# Side-chain changes in a minibinder against very short patch repair endonuclease

The binder covered a largely helical surface of bacterial very short patch repair endonuclease, where exposed aromatic side chains lay among charged ones. The starting design, 63 residues long, met this surface with two helices and the loop between them.

Target sequence: MARIKGKDTLPERQVAALLSPHGLSWESHAADLPGRPDLVFRDAKVVVFVDGDFWHGWRFPQWRDKLSVEWEAKIKRNRERDVRNQRKLRRMGWKVVRLWEHQICDNPDSAKRRVLVALGLEPLMELLT

Starting binder: MTPEEYADLVIMFARLIRDIARVVAEGGPHLGATPEDQVELIITLAKALIETAKKLREAIRRS

Backbone model:
Amino acid sequence: MARIKGKDTLPERQVAALLSPHGLSWESHAADLPGRPDLVFRDAKVVVFVDGDFWHGWRFPQWRDKLSVEWEAKIKRNRERDVRNQRKLRRMGWKVVRLWEHQICDNPDSAKRRVLVALGLEPLMELLT
Amino acid sequence: MTPEEYADLVIMFARLIRDIARVVAEGGPHLGATPEDQVELIITLAKALIETAKKLREAIRRS
């Protein structure tokens, strides 16, 4: 029997591995916030979403025509919900960082830097380079 | 379209397929899609990737 999935995906574990050496801690998949952000830093008011390229429509206009009408509508709705949740979080005073799976896989140091900058830890990144 | 532009599209389709394949490997439904539905999405995008790769091959042969 397959377990319910959608939490602690491989890209999420990769982000966690990038951040752990810096002594950072966070809350995962917070249900009380719009969109259940994958990582939540409450003191800094930063949320991080880790987006699958297909499921969240990376470059969607370039491939939407390959999908059935039903699937095109599903991805479109998912993208629209992402925009609404991000807007709502920002109105609540949160900084929102969105990381695509391919960005994490292909450019992990850049993905890490985006999170650290949002947290106000850019001086630490300078010491590590 | 240049060979570089065709190669970019091939890379794009590969990234989309990788994301779906990870969900298949982890199991369970996603956005209401069964694993069988998820595999059909992979097949659909793989066909698009193959079509694009054939165009890339032809573009390289012309250069």

All structures and effects came from computational prediction, and nothing was measured in the laboratory. Each mutant was built from and compared with the template, the best design up to that point. All changed residues belonged to the binder, and the residues they contacted belonged to the target.

## Valine 23 to aspartate, valine 24 to leucine, histidine 30 to alanine

Val23 and His30 lay against target Trp55, while Val24 had no steady partner. With these changes, the predicted complex was much weaker. No reliable placement emerged, perhaps because a carboxylate and a short methyl group covered the indole ring poorly.

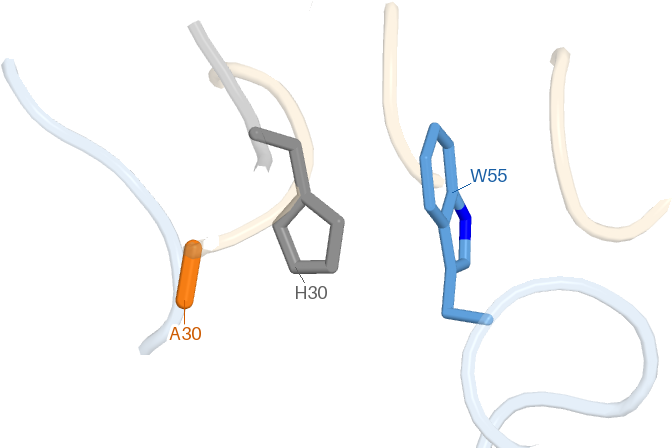
Histidine 30 to alanine near Trp55, overlaid on the template pose, with the old side chain gray, the new one orange and target residues blue. In every panel, a dashed line is a polar contact in that particular model; the text counts only contacts that most of the models share.

## Isoleucine 20 to arginine, glutamate 26 to glycine, glutamine 38 to asparagine

Ile20 contacted target Phe54 and Trp55, Gln38 contacted Trp55, and Glu26 grazed Thr9 and Leu10. The changes were predicted to be beneficial, and this mutant became the template. Arg20 kept only Phe54, Gly26 and Asn38 had no steady partners, and binder Phe13 gained Trp63. These contacts did not readily explain the gain.

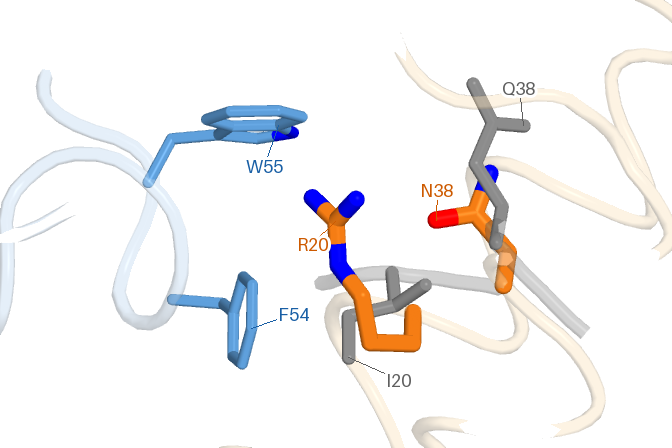
Isoleucine 20 to arginine and glutamine 38 to asparagine, with target Phe54 and Trp55.

## Methionine 12 to lysine, leucine 16 to isoleucine

Met12 nestled among target Trp58, Arg59, Gln62 and Trp63, and Leu16 met Asp53, Phe54 and Trp63. The mutant was expected to bind far less readily. Its position was uncertain. A positive charge beside Arg59, or earlier branching at position 16, may have spoiled the fit.

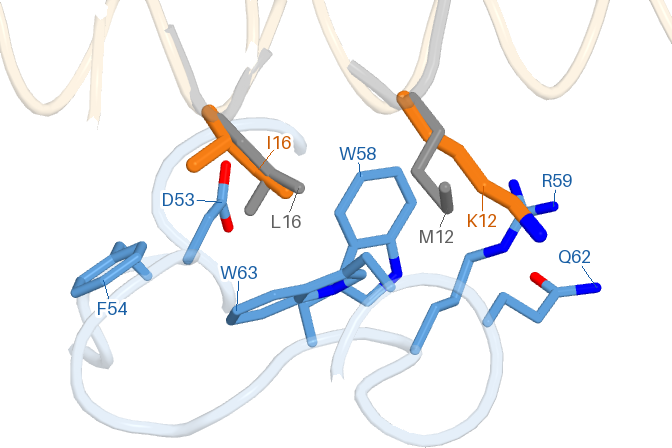
Methionine 12 to lysine and leucine 16 to isoleucine on the template pose, near target Phe54, Trp58, Arg59 and Trp63.

## Aspartate 8 to glutamine, leucine 9 to isoleucine, glycine 32 to alanine, alanine 48 to serine

Asp8 formed a salt bridge with target Arg59, Leu9 brushed Arg59 and Gln62, Ala48 met Lys66, and Gly32 had no partner. The substitutions sharply reduced predicted affinity. No dependable complex was modelled, and the lost charge was only one possible cause.

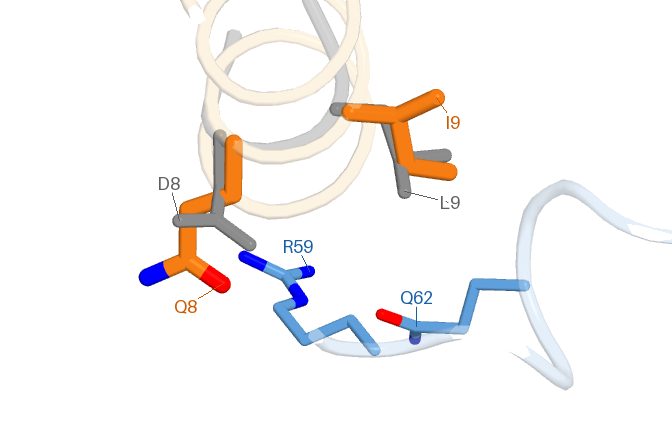
Leucine 9 to isoleucine and aspartate 8 to glutamine on the template pose, with target Arg59 and Gln62.

## Aspartate 19 to serine, histidine 30 to alanine

Asp19 hydrogen-bonded to the backbone of target Asp53 and Phe54, close to the like-charged Glu101. His30 only skimmed Trp55. With both replaced, the modelled complex was far weaker. Ser19 made only glancing contact with Phe54 and Glu101, and Ala30 made none. In this setting, the lost hydrogen bonds may have outweighed any relief from repulsion.

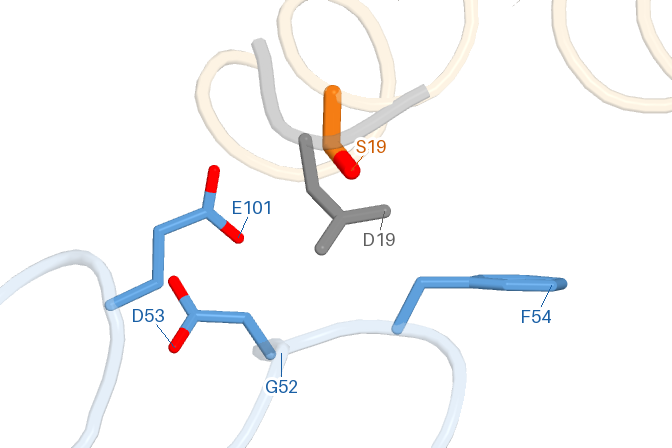
Aspartate 19 to serine, with target Gly52, Asp53, Phe54 and Glu101.

## Arginine 15 to tyrosine, alanine 33 to tryptophan, aspartate 37 to valine, leucine 41 to tryptophan

Arg15 lay against target Trp58 and His102 and paired with Asp106. Ala33, Leu41 and, marginally, Asp37 touched Trp71, with Leu41 also reaching Phe54. The computed effect was strongly detrimental. The binder could not be placed reliably, possibly because the new tryptophans crowded Trp71.

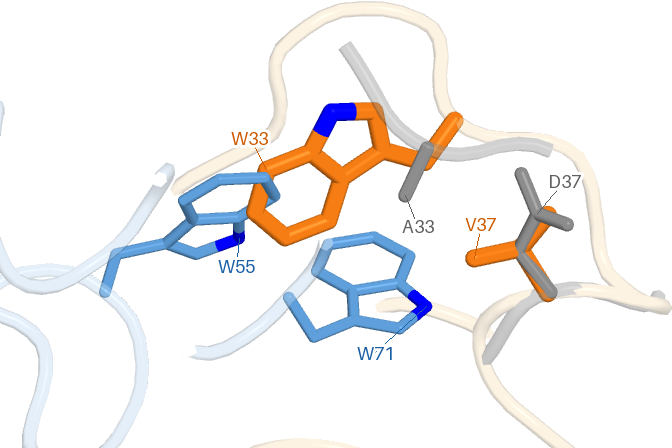
Alanine 33 to tryptophan and aspartate 37 to valine on the template pose, with target Trp55 and Trp71.

## Aspartate 8 to methionine, leucine 41 to lysine, alanine 48 to glutamate

These positions contacted target Arg59, the Phe54–Trp71 patch and Lys66, respectively. The mutant was predicted to bind much less readily. Its placement was unresolved. Lysine plausibly suited the aromatic patch poorly, and methionine could not form a salt bridge.

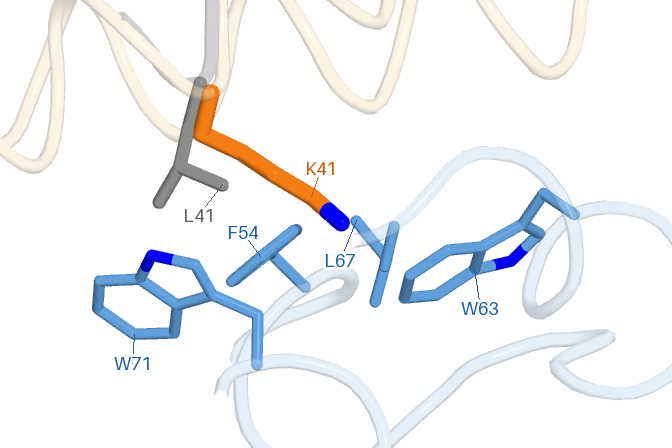
Leucine 41 to lysine on the template pose, with target Phe54, Trp63, Leu67 and Trp71.

## Aspartate 8 to glutamate, leucine 45 to alanine

Asp8 paired with target Arg59, and Leu45 rested on Phe54. The substitutions greatly lowered computed affinity. Glu8 kept the salt bridge and added Trp58, but Ala45 lost Phe54. The binder shifted, pulling its Met12 away from Trp58, Arg59 and Gln62. Reduced nonpolar packing was a likely contributor.

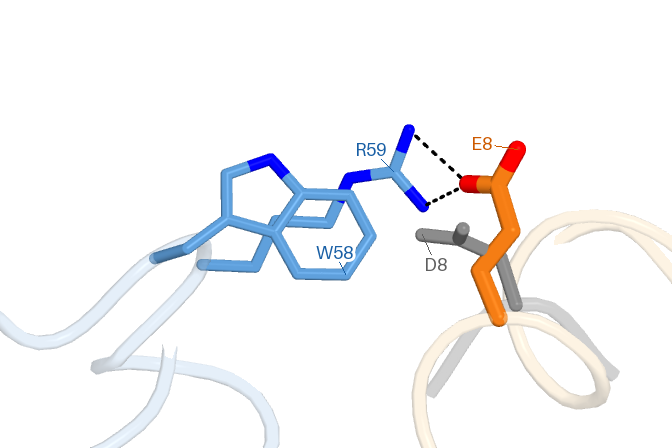
Aspartate 8 to glutamate near target Trp58 and Arg59, with the template laid onto the new pose.

## Aspartate 8 to glutamine, arginine 15 to asparagine, arginine 18 to lysine, leucine 41 to phenylalanine

Asp8 paired with target Arg59, both arginines paired with Asp106, and Leu41 met Phe54 and Trp71. With these changes, the predicted complex was much weaker. No trustworthy arrangement appeared. Asparagine may have been too short for Trp58 and His102, or phenylalanine too bulky for its site.

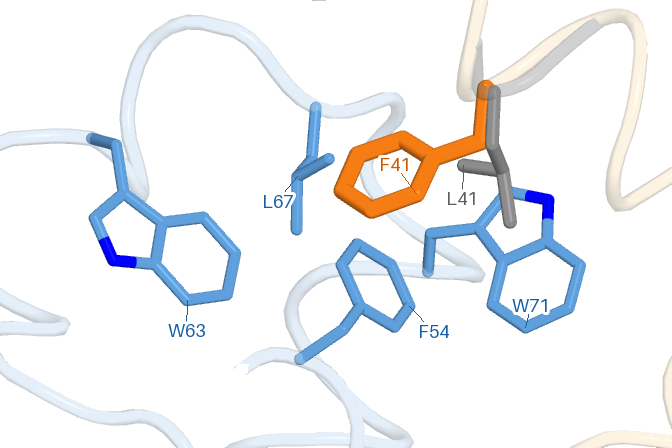
Leucine 41 to phenylalanine on the template pose, with target Phe54, Trp63, Leu67 and Trp71.

## Leucine 16 to glutamine, arginine 18 to lysine, arginine 20 to methionine

Leu16 contacted target Asp53, Phe54 and Trp63, Arg18 paired with Asp106, and Arg20 met Phe54. The predicted effect was highly detrimental. In a shifted complex, Gln16 touched Phe54 and hydrogen-bonded to Trp55, Lys18 lost its partner, and Met20 grazed Trp55. Binder Met12 again left its site, suggesting that the new hydrogen bond could not replace the original fit.

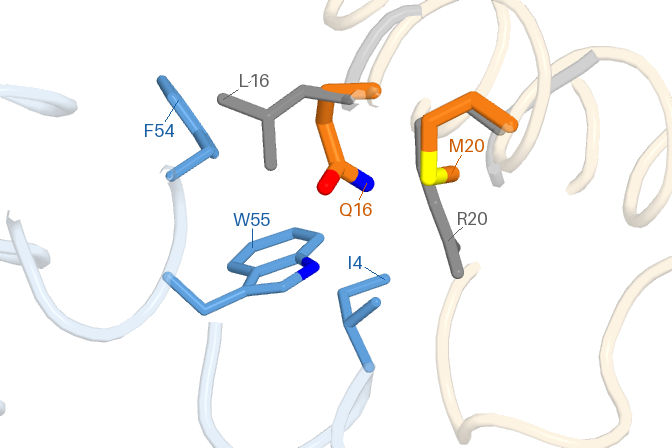
Leucine 16 to glutamine and arginine 20 to methionine near target Phe54 and Trp55, with the template laid onto the new pose.

## Leucine 16 to proline, arginine 22 to valine, leucine 41 to proline

Both leucines contacted target Phe54, while Arg22 touched Leu10 and paired with Glu101. The mutant was expected to bind far less readily. It found no convincing position, probably because proline, which lacks a backbone amide hydrogen, disrupted the helices.

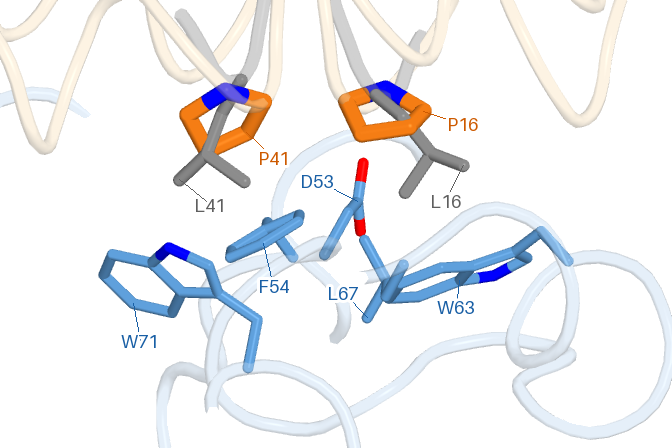
Leucine 41 to proline and leucine 16 to proline on the template pose, near target Phe54, Trp63 and Trp71.

## Aspartate 8 to asparagine, phenylalanine 13 to threonine

Asp8 paired with target Arg59, and Phe13 lay against Trp63 and Lys66. The substitutions severely reduced predicted affinity. The modelled placement was unreliable. Removing either the charge or the broad aromatic face could have been responsible.

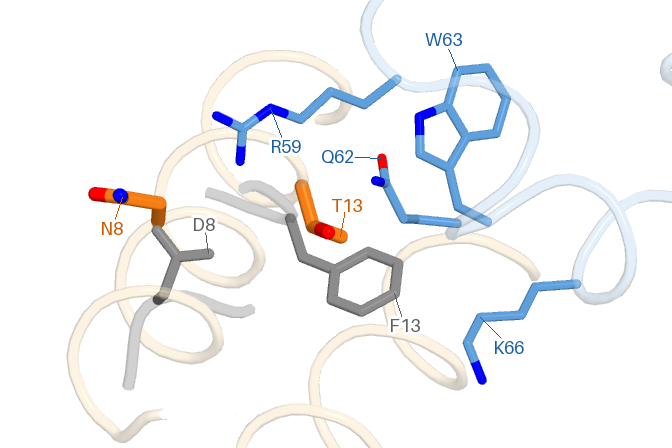
Phenylalanine 13 to threonine and aspartate 8 to asparagine, with target Arg59, Gln62, Trp63 and Lys66.

## Arginine 15 to tyrosine, glycine 26 to glutamate, proline 29 to glutamine, histidine 30 to glutamate

Arg15 contacted target Trp58, His102 and Asp106, His30 brushed Trp55, and the other two had no steady partners. With these changes, the predicted complex was tighter, and the mutant became the template. Tyr15 kept those neighbors and hydrogen-bonded to Asp106. Glu26 bonded to the Leu10 backbone, Glu30 settled against Trp55, and Gln29 stayed free. Any of the new contacts could have helped, and the earlier loss involving Tyr15 probably reflected its accompanying changes.

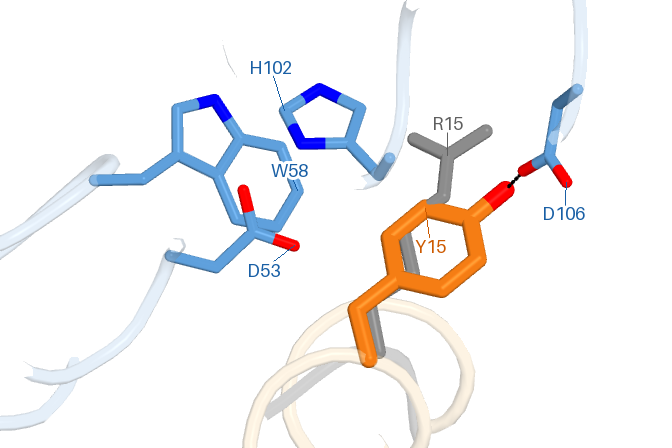
Arginine 15 to tyrosine, with target Asp53, Trp58, His102 and Asp106.

## Leucine 16 to methionine, arginine 22 to lysine

Leu16 met target Asp53, Phe54 and Trp63, while Arg22 touched Leu10 and Pro11 and paired with Glu101. The computed effect was strongly detrimental. Met16 added Trp58, and Lys22 kept the salt bridge but lost Pro11. Binder Asp8 and Tyr15 lost their bonds to Arg59 and Asp106, suggesting that even conservative changes disturbed nearby interactions.

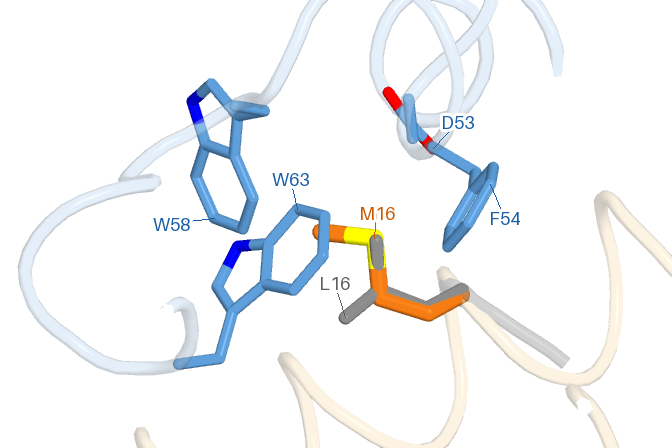
Leucine 16 to methionine, with target Asp53, Phe54, Trp58 and Trp63.

## Aspartate 8 to glutamate, arginine 22 to lysine, glycine 32 to arginine, leucine 41 to methionine

Asp8 and Arg22 paired with target Arg59 and Glu101, the Gly32 backbone bonded to Lys74, and Leu41 met Phe54 and Trp71. The mutant was predicted to bind less readily. Arg32 kept the backbone bond and Met41 added Leu67, but Glu8 only grazed Arg59 and Lys22 retained just its salt bridge. Binder Met12 and Tyr15 both left Trp58, which may have outweighed the gains.

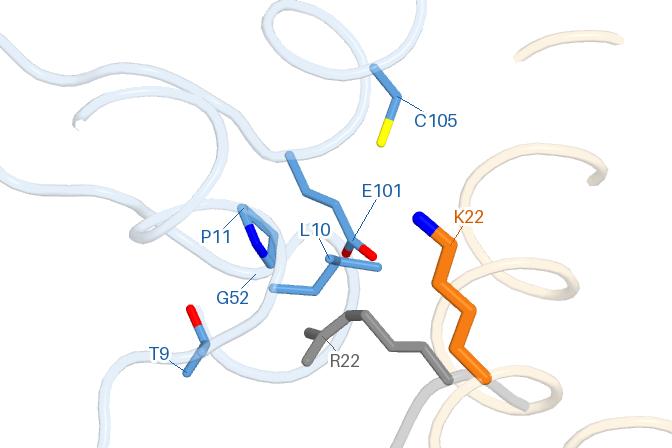
Arginine 22 to lysine, near target Leu10, Pro11 and Glu101.

## Glutamate 26 to aspartate, leucine 31 to phenylalanine, glycine 32 to isoleucine, aspartate 37 to glutamate

Glu26 and Gly32 hydrogen-bonded to target Leu10 and Lys74, Leu31 skimmed Trp55, and Asp37 touched Trp71. The substitutions were roughly neutral for predicted affinity, and the template was kept. Those contacts disappeared, while Ile32 reached Trp55 and Asp26 grazed target Arg13. This edge of the interface appeared adaptable.

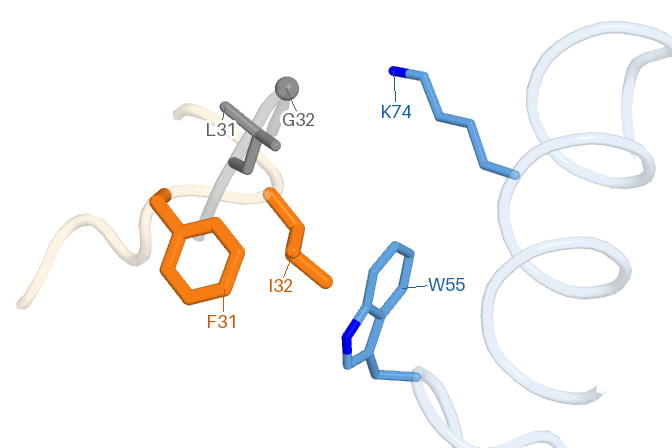
Glycine 32 to isoleucine and leucine 31 to phenylalanine, with target Trp55 and Lys74.

## Aspartate 19 to serine, arginine 20 to isoleucine

Asp19 bonded to the backbone of target Asp53 but remained near Glu101, and Arg20 contacted Phe54. With both replaced, the modelled complex was tighter, and the mutant became the template. Ser19 hydrogen-bonded to Glu101 and the Asp53 and Phe54 backbone, and its own backbone bonded to Trp55. Binder Ile20, Val23 and Leu31 all gained Trp55, although Asp8 lost its salt bridge. Removing the repulsion probably helped, but the earlier serine result suggested that this depended on neighbors such as Ile20 or Glu30.

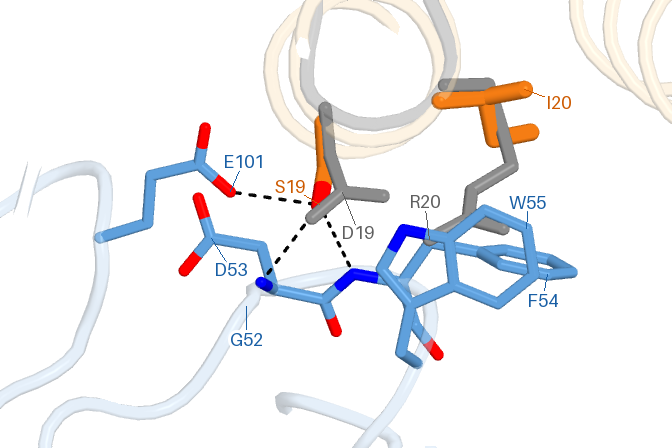
Aspartate 19 to serine and arginine 20 to isoleucine, near target Asp53, Phe54, Trp55 and Glu101.

## Tyrosine 15 to phenylalanine, arginine 18 to tyrosine, serine 19 to leucine, glutamate 30 to asparagine

Tyr15 and Arg18 engaged target Asp106, Ser19 bonded to Glu101 and the target backbone, and Glu30 touched Trp55. The predicted effect was highly detrimental. No reliable complex emerged. Likely causes included the loss of both hydroxyls and a charge, and the bulk of leucine in a close polar site.

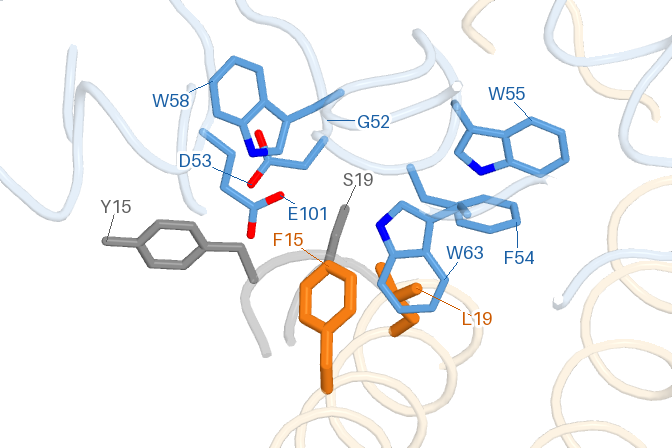
Serine 19 to leucine and tyrosine 15 to phenylalanine on the template pose, near target Asp53, Phe54, Trp58 and Glu101.

## Leucine 45 to tryptophan, glutamate 51 to tryptophan

Leu45 rested on target Phe54, and Glu51 paired with Lys66. The mutant was expected to bind about as before, and the template was kept. Trp45 reached Phe54, Trp63, Lys66 and Leu67, but Trp51 had no partner and binder Phe13 lost Trp63. Gains and losses may have cancelled.

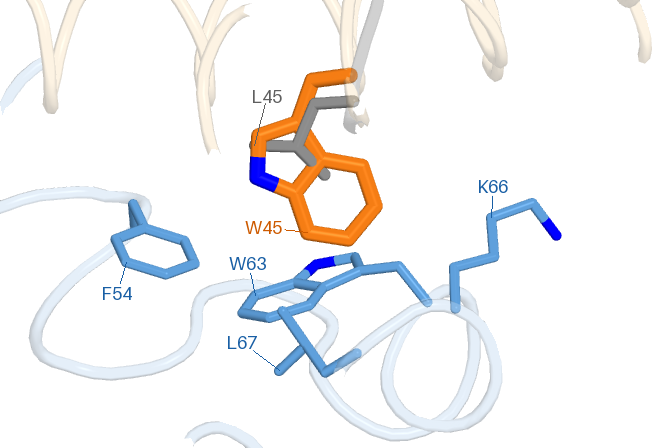
Leucine 45 to tryptophan, with target Phe54, Trp63, Lys66 and Leu67.

## The final design and the target's preferences

The best design was the mutant that combined Ser19 with Ile20. Its interface was modelled with confidence, and it was predicted to bind far better than the start. It carried new residues Tyr15, Ser19, Gln29, Glu30 and Asn38, while positions 20 and 26 had reverted.

Final binder: MTPEEYADLVIMFAYLIRSIARVVAEGGQELGATPEDNVELIITLAKALIETAKKLREAIRRS

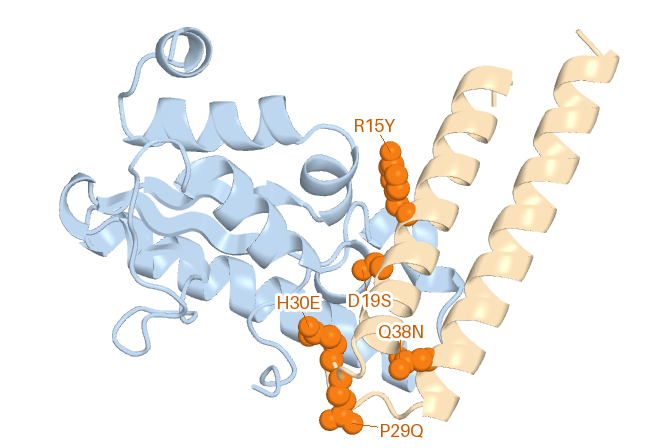
The final complex, with the target pale blue, the binder pale orange and side chains that differ from the start as orange spheres.

Because changes always came in groups, the role of each position remained an inference. The predictions favored nonpolar cover for the target's aromatic residues. Binder Met12, Phe13 and Leu16 surrounded Trp63, while Leu16, Ile20, Leu41 and Leu45 covered Phe54. Val23, Leu31 and Ala33 met Trp55, with Leu31, Ala33 and Leu41 on Trp71.

Near the target's acidic residues, the predictions favored hydrogen-bond donors: a small serine at binder position 19 for Glu101 and the adjacent backbone, tyrosine at 15 for Asp106, and arginines at 18 and 22 for Asp106 and Glu101.

They disfavored helical prolines, charges at binder positions 12, 23 and 41, and smaller side chains at 13 and 45. Every mutant that replaced Asp8, Leu16, Arg22 or Leu41 fared worse, even with similar residues, although the Asp8 salt bridge itself appeared dispensable. Loop positions 31 and 32 and a larger residue at 45 offered more latitude.